Q: What is the target, and where does the binder sit on it?

A: It is a DUF3791 domain-containing protein from Lactobacillus. The site is a largely helical, acidic surface, with a tryptophan in an adjoining loop and a few strand residues. Every structure and binding effect here is computed, not measured.

Q: The target sequence is: MFELYKNGELITTIESPEEFILKQCLYEGLDKFIKIYSFPKAEDFIEYVFDNSWCLEEACMDLIESVYEVKEC

The starting 83-residue minibinder is: QPPLPTTRLAREREQRKVTRRMDESQRKIQAARQAGGAQAAAKIARLKRYFLSALARLADLYEANGIHDMSPLDRLYREVILQ

Predicted starting complex, target first:
């Protein structure tokens, strides 16, 4: 279980980094999603996922930590 | 875990990616120790799990390439996980 904070405020609580990233991409749409995580293009996000498929949980947590402060609870 | 690549070149590419991710995890462990704070232990434990996954993948890649000397990986385990 992880709590995600932004500017000191609790935004949400998640159980799975992969599921959160997937849901966020689907909900925001790909164009907005890549801007949130500072990918230049959609291909860069796709390559990131492919290159880290062997440890996807850590890769998704790294993305989350680039935007949110994360507290494990 | 995904199955190992079937060609030597593909295995070498994956080995470089796994090594890069392992190095990143080690740097993050060191940074978390230096920063400290209430969440440092939990973050270090999580990062150690990722590092162990990388070591396991490297051992599989070494074996697939006919490399049976695991002493470099054993040294990394002692230096990163047991510390």
């Amino acid at each position: 279980m992880f709590e995600l904070y932004k500017n000191g405020e609790l935004i949400t609580t998640i159980e799975s980094p992969e599921e959160f990233i997937l849901k966020q991409c689907l909900y925001e749409g790909l164009d907005k999603f890549i801007k949130i995580y500072s990918f230049p293009k959609a291909e860069d996000f796709i390559e990131y996922v492919f290159d880290n498929s062997w440890c996807l949980e850590e890769a998704c947590m790294d993305l989350i930590e680039s935007v949110y402060e994360v507290k494990e609870c | 875990q995904p199955p190992l690549p079937t060609t030597r070149l593909a295995r070498e590419r994956e080995q470089r990616k796994v090594t890069r991710r392992m190095d990143e995890s080690q740097r993050k462990i060191q940074a978390a120790r230096q920063a400290g704070g209430a969440q440092a232990a939990a973050k270090i434990a999580r990062l150690k799990r990722y590092f162990l996954s990388a070591l396991a993948r490297l051992a599989d890649l070494y074996e697939a390439n006919g490399i049976h000397d695991m002493s470099p990986l054993d040294r990394l385990y002692r230096e990163v996980i047991l510390q």

Take Pro2 to Ser, Arg21 to Pro and Ala54 to Leu. Binder Pro2 and Ala54 rest against target Trp54, as does Arg21, which also pairs with target Glu58 and Asp62. Is this candidate predicted to bind more tightly than the start, our incumbent?

A: No, predicted binding is weaker, and no reliable pose emerges. Proline removes the charge and probably disrupts the first helix, though the other changes may contribute.

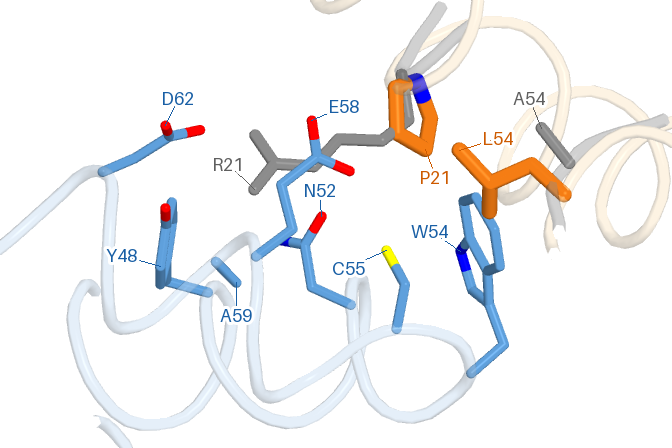
Arg21 to Pro and Ala54 to Leu are overlaid on the earlier pose, old side chains gray and new orange, with target Trp54, Glu58, Asp62 and neighbors blue. In every panel, a dashed line is a polar contact in that particular model; the text follows the consensus of the predictions, so the two can differ.

Q: Ala40, in the binder's second helix, has no lasting target contact. Does Ala40 to Gly sacrifice strength?

A: No, predicted strength is about the same, so the incumbent stays. Glycine makes no contact either, which may explain the tolerance, although binder Tyr50 stops resting against target Glu57.

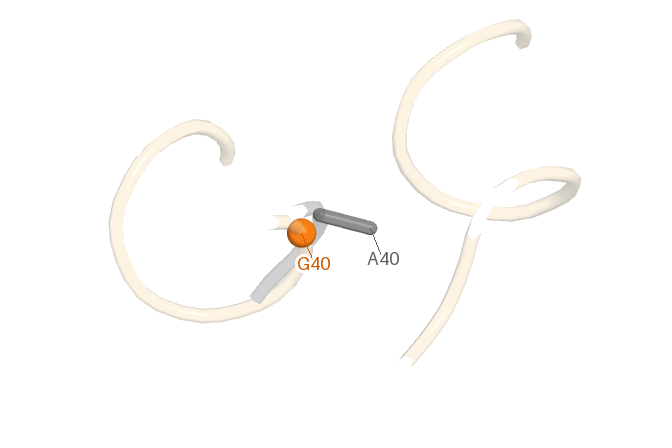
Ala40 to Gly is shown with no target residue close enough to draw.

Q: Lys43, on that same helix, grazes target Glu65. Does Lys43 to His weaken or strengthen the grip?

A: It weakens the modelled grip and leaves the pose uncertain. Histidine is mostly neutral, so attraction to the acidic surface may fade.

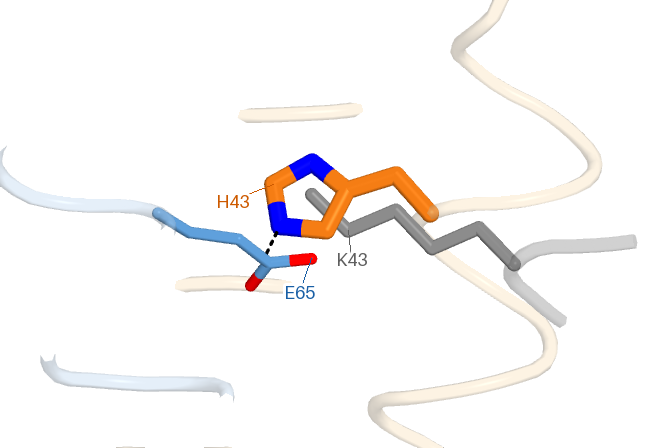
Lys43 to His appears beside target Glu65.

Q: Binder Lys17 pairs with target Asp51, and binder Ser25 hydrogen-bonds to target Glu58. True or false: Lys17 to Tyr, Ser25 to Glu and Lys43 to Glu together favor binding.

A: False; they are predicted to disfavor it, with no dependable placement. Losing two lysines while adding two acids plausibly suits this acidic site poorly.

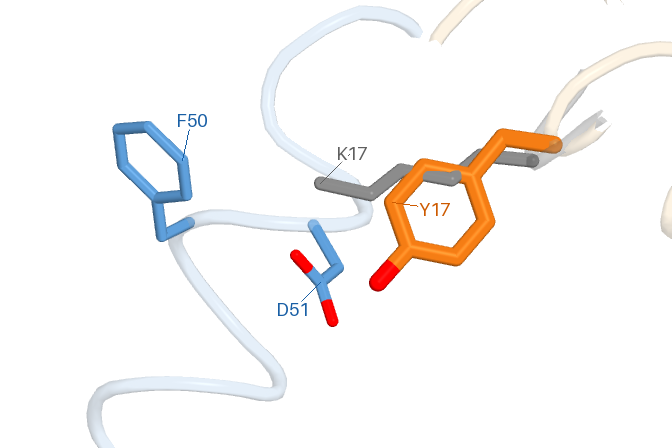
Lys17 to Tyr is overlaid on the earlier pose near target Phe50 and Asp51.

Q: Binder Ser53, in the second helix, only brushes target Trp54. What's the verdict on Ser53 to His?

A: Unfavorable: weaker predicted binding. The larger ring may be hard to accommodate, but there is no trustworthy pose to explain the loss.

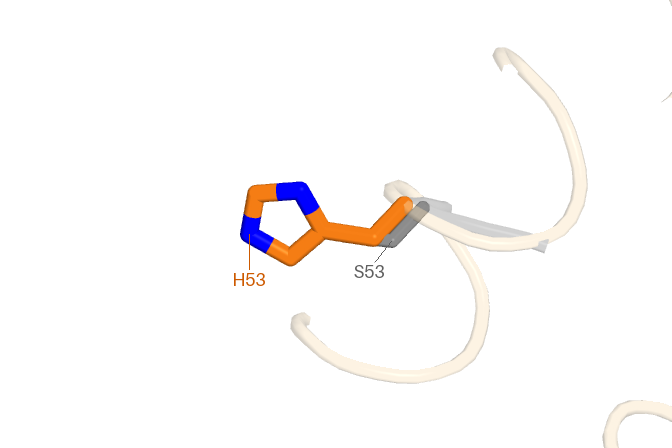
Ser53 to His is overlaid on the earlier pose, with no target residue near enough to draw.

Q: Consider Arg13 to Asn, Gln39 to Tyr and Arg46 to Val. Arg13 has no stable partner, and Gln39 touches target Lys71 and hydrogen-bonds to the Glu72 backbone. Arg46 lies against target Phe2 and pairs with Glu65 and Glu72. The predicted consequence?

A: Decline. The new contacts are unresolved. Valine has neither arginine's reach nor its charge, a likely cost, though that change is not isolated.

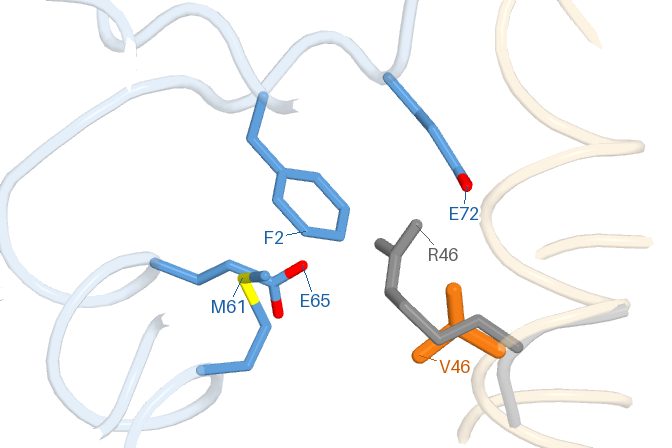
Arg46 to Val is overlaid on the earlier pose near target Phe2, Met61, Glu65 and Glu72.

Q: Besides its salt bridges, binder Arg21 lies against target Trp54, Cys55 and Ala59 and hydrogen-bonds to the Glu58 backbone. Does Arg21 to Ile alone bind more tightly?

A: No, computed binding is weaker, without a settled pose. Isoleucine offers hydrocarbon for packing but cannot replace those polar bonds, which probably matters.

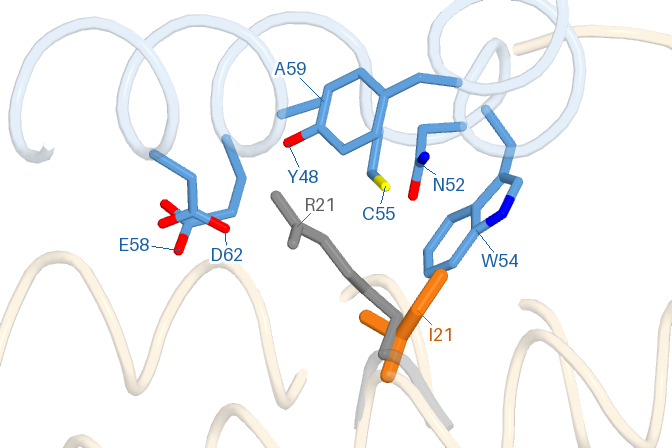
Arg21 to Ile appears among target residues including Trp54, Cys55, Glu58 and Asp62.

Q: Does Arg21 to Met, with a longer, unbranched replacement, sacrifice strength?

A: Yes, predicted strength is sacrificed, and the placement is again unclear. Methionine resembles arginine's flexible stem, suggesting that the charged tip is needed too.

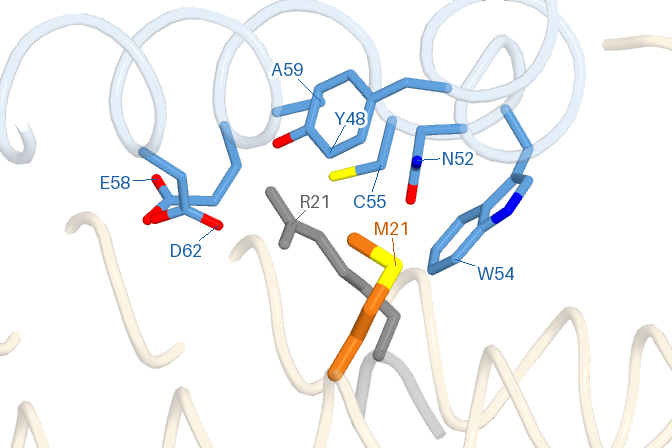
Arg21 to Met is shown with target Trp54, Glu58, Asp62 and their neighbors.

Q: Binder Gln1 skims target Trp54, while Gln39 holds the target's Glu72 backbone and Lys43 sits near its Glu65. Do Gln1 to Phe, Gln39 to Asn and Lys43 to Tyr weaken or strengthen the grip?

A: They weaken it in the prediction, which gives no firm pose. Asparagine may fall short of the backbone, and tyrosine removes a positive charge, but their effects cannot be separated.

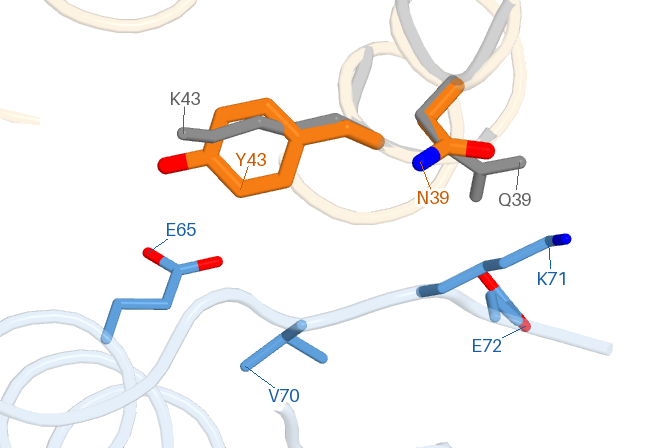
Gln39 to Asn and Lys43 to Tyr are overlaid on the earlier pose near target Glu65, Val70, Lys71 and Glu72.

Q: Binder Tyr50 leans on target Glu57 and Glu58, while Lys17 meets the target's Asp51 and binder Ser53 borders its Trp54. True or false: Lys17 to Arg, Tyr50 to Arg and Ser53 to Trp favor binding.

A: False; they are expected to disfavor it, and the arrangement is uncertain. Extra positive charge apparently isn't enough, perhaps because tyrosine's packing is lost or the new tryptophan crowds the interface.

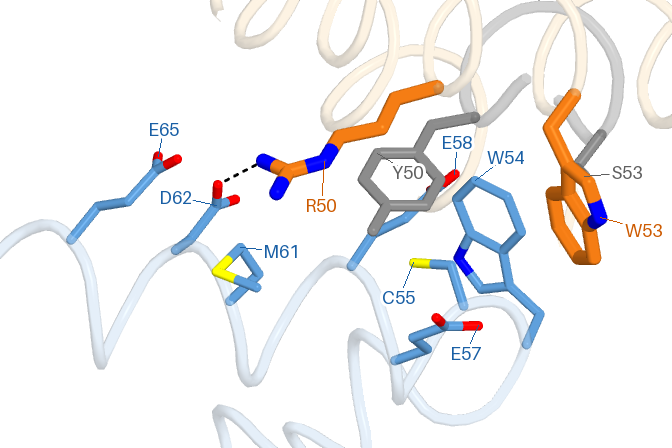
Tyr50 to Arg and Ser53 to Trp appear with target residues including Trp54, Glu57, Glu58 and Met61.

Q: What's the verdict on Pro2 to Thr, Arg21 to Tyr and Arg46 to Met? The proline touches target Ser53 and Trp54, and both arginines pair with target acids.

A: Unfavorable: weaker computed binding, with no convincing pose. Neutral replacements cannot keep those salt bridges, so both helices probably lose an anchor.

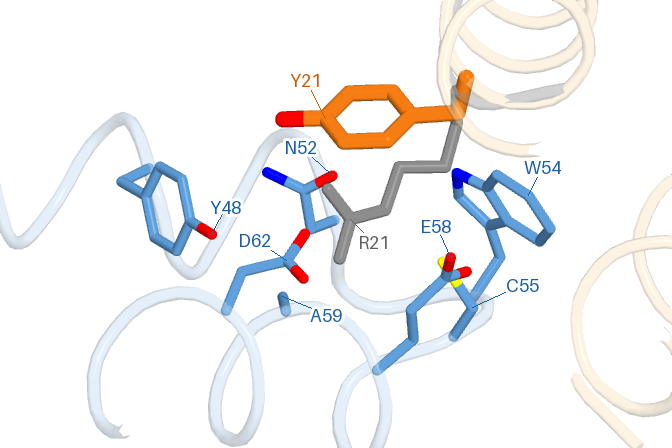
Arg21 to Tyr is overlaid on the earlier pose amid target Trp54, Glu58, Asp62 and neighbors.

Q: Take Arg13 to Asn, Ser25 to Leu and Leu47 to Lys. Arg13 lacks a regular contact, Ser25 bonds to target Glu58, and Leu47 just reaches that glutamate. A verdict on the prediction?

A: Decline. Without a clear pose, the cause stays open. Leucine puts nonpolar bulk beside an acid, while lysine might disturb the packing around binder position 47.

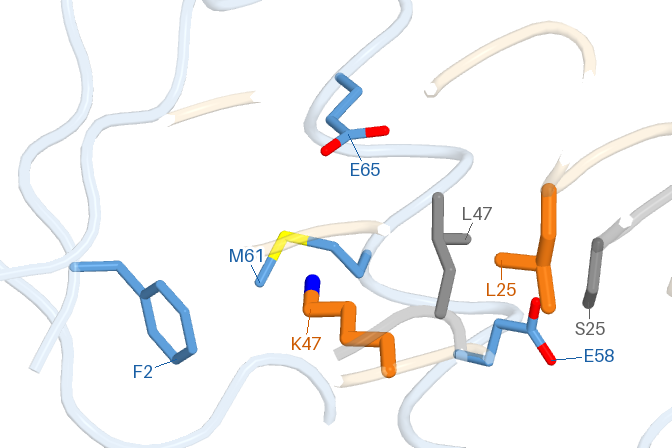
Leu47 to Lys and Ser25 to Leu are overlaid on the earlier pose near target Phe2, Glu58, Met61 and Glu65.

Q: Lys28, in the binder's first helix, forms a salt bridge with target Asp62. Does Lys28 to Met bind more tightly than the incumbent?

A: No, modelled binding is weaker, and the binder has no assured position. Methionine is similar in size but neutral, pointing to the charge as the useful feature.

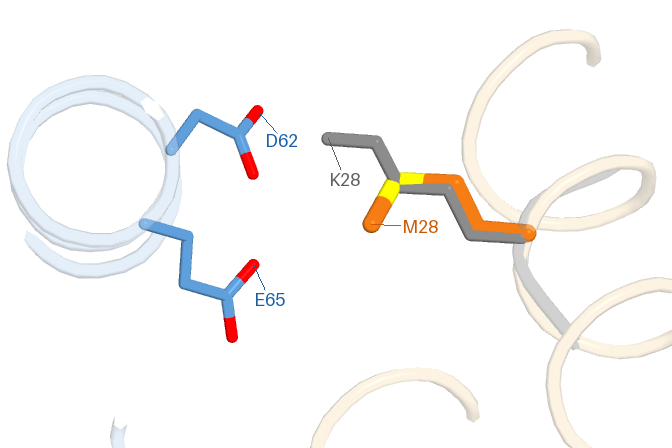
Lys28 to Met is overlaid on the earlier pose beside target Asp62 and Glu65.

Q: Binder Thr6, in the opening loop, and Leu9, in the first helix, make no lasting target contact. Ala42, in the second, grazes target Glu72. Do Thr6 to Ala, Leu9 to Ala and Ala42 to Leu sacrifice strength?

A: No, predicted strength improves greatly, and this candidate becomes the incumbent. Leu42 nestles against target Glu72, and binder Arg49 gains a salt bridge to target Glu57. Leucine plausibly fills space beside the glutamate's hydrocarbon stem, though the two alanines could help indirectly.

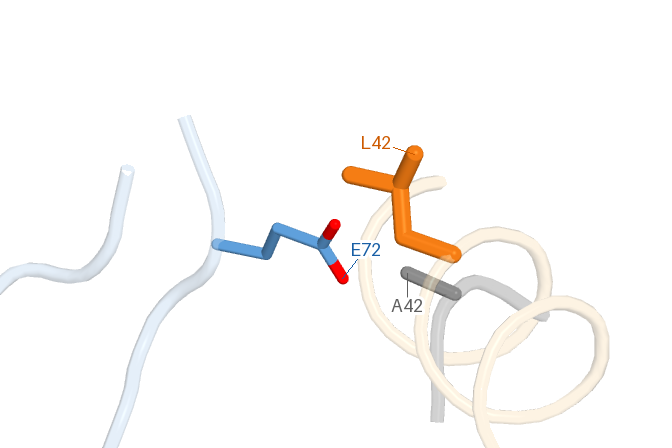
Ala42 to Leu is shown beside target Glu72.

Q: Thr19, in the binder's first helix, has no persistent target partner. True or false: Thr19 to Arg favors binding over the new incumbent.

A: False; predicted binding is far weaker. Arg19 finds no partner either, while salt bridges vanish between binder Arg46 and target Glu72, and binder Arg49 and target Glu57. The effect seems indirect, and local contacts don't explain it.

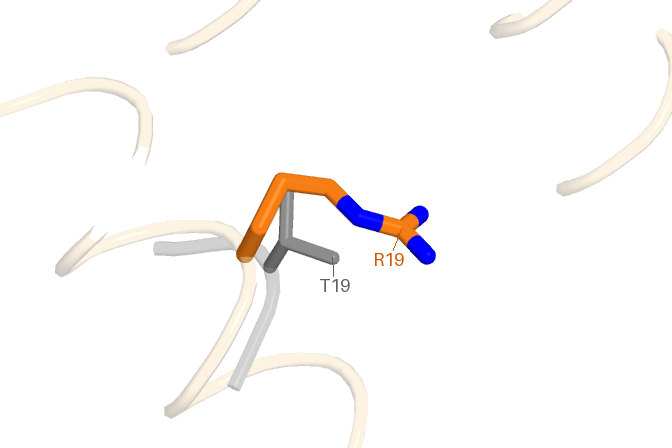
Thr19 to Arg appears with no target residue within drawing distance.

Q: What's the verdict on Ser25 to Asp, replacing the hydroxyl that bonds to target Glu58?

A: Favorable: stronger predicted binding, so the change joins the incumbent. The hydrogen bond gives way to a negative charge close to target Glu58, which should repel it. The contacts don't account for this gain.

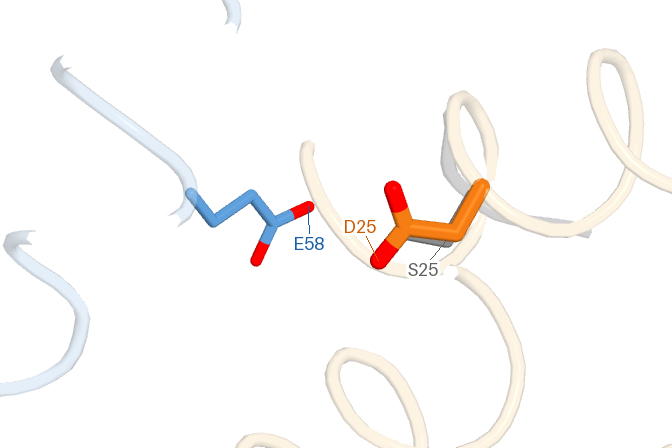
Ser25 to Asp is shown next to target Glu58.

Q: Consider Pro2 to Ala, Gln26 to Lys and Tyr50 to Leu. Pro2 touches target Ser53 and Trp54, and Gln26 has no stable contact. Tyr50 lies against target Glu57 and Glu58, now also hydrogen-bonding to the former. The predicted consequence?

A: Decline, and a steep one, with no credible pose. Leucine lacks tyrosine's ring and hydroxyl, and alanine offers the target loop less surface. Either could matter, as could the lysine.

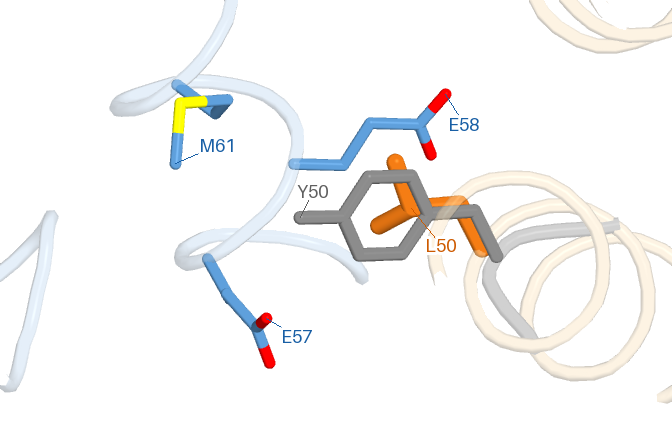
Tyr50 to Leu is overlaid on the earlier pose near target Glu57, Glu58 and Met61.

Q: Binder Lys28 now pairs with target Asp62 and Glu65, Gln39 meets target Lys71 and Glu72, and Leu42 touches that same glutamate. Do Lys28 to Leu, Gln39 to Tyr and Leu42 to Glu give tighter binding?

A: No, computed binding is far weaker. Leu28 loses contact, Tyr39 touches target Glu69 and Lys71 without the backbone hydrogen bond, and Glu42 shifts to target Lys71. Binder Arg49 gains a bridge to target Glu72, but Arg46 lets go of target Phe2 and Glu72, and Arg21 loses a hydrogen bond to target Asn52. The new contacts apparently cannot repay those losses.

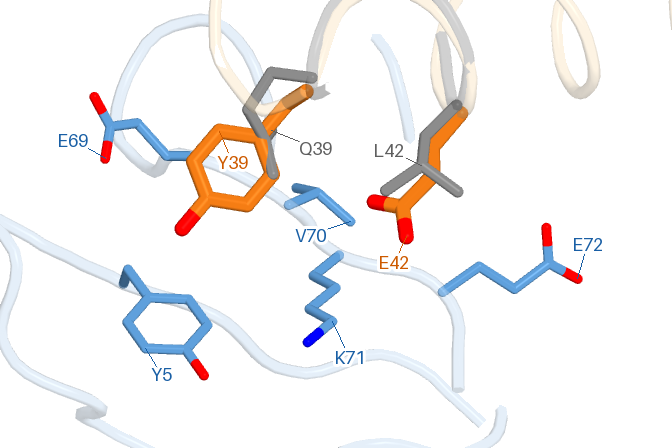
Gln39 to Tyr and Leu42 to Glu are shown near target Glu69, Lys71 and Glu72, with the old binder overlaid on the new pose.

Q: Which design is best overall?

A: The one carrying Thr6 to Ala, Leu9 to Ala, Ser25 to Asp and Ala42 to Leu. It is predicted to bind far better than the start, with a confidently modelled interface.

Its sequence is: QPPLPATRAAREREQRKVTRRMDEDQRKIQAARQAGGAQAALKIARLKRYFLSALARLADLYEANGIHDMSPLDRLYREVILQ

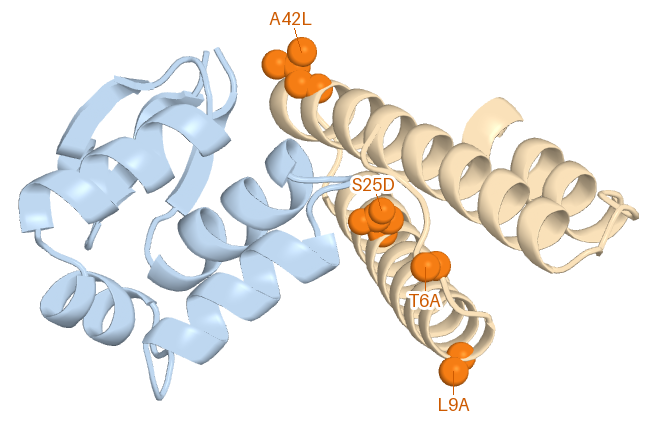
The whole final complex shows the target in pale blue, the binder in pale orange and side chains differing from the start as orange spheres.

Q: What does this target want from a binder?

A: The predictions favor long, positive side chains placed against its acids. Single changes support Arg21 by target Glu58 and Asp62, Lys28 by target Asp62, and Lys43 near target Glu65. The modelled interface also pairs Lys17 with target Asp51, Arg46 with target Glu65 and Glu72, and Arg49 with target Glu57.

Around those charges, binder Pro2, Val18, Ala54 and Arg57 supply packing for target Trp54. Tyr50 offers a ring and hydroxyl to target Glu57, while Gln39's amide and Leu42's hydrocarbon meet target Glu72, though none of these is tested alone. Aspartate is favored over serine at binder position 25, despite its charge.

The predictions disfavor neutral replacements at binder positions 21, 28 and 43, histidine at 53 and arginine at 19, so positive charge appears to help only where it is well placed.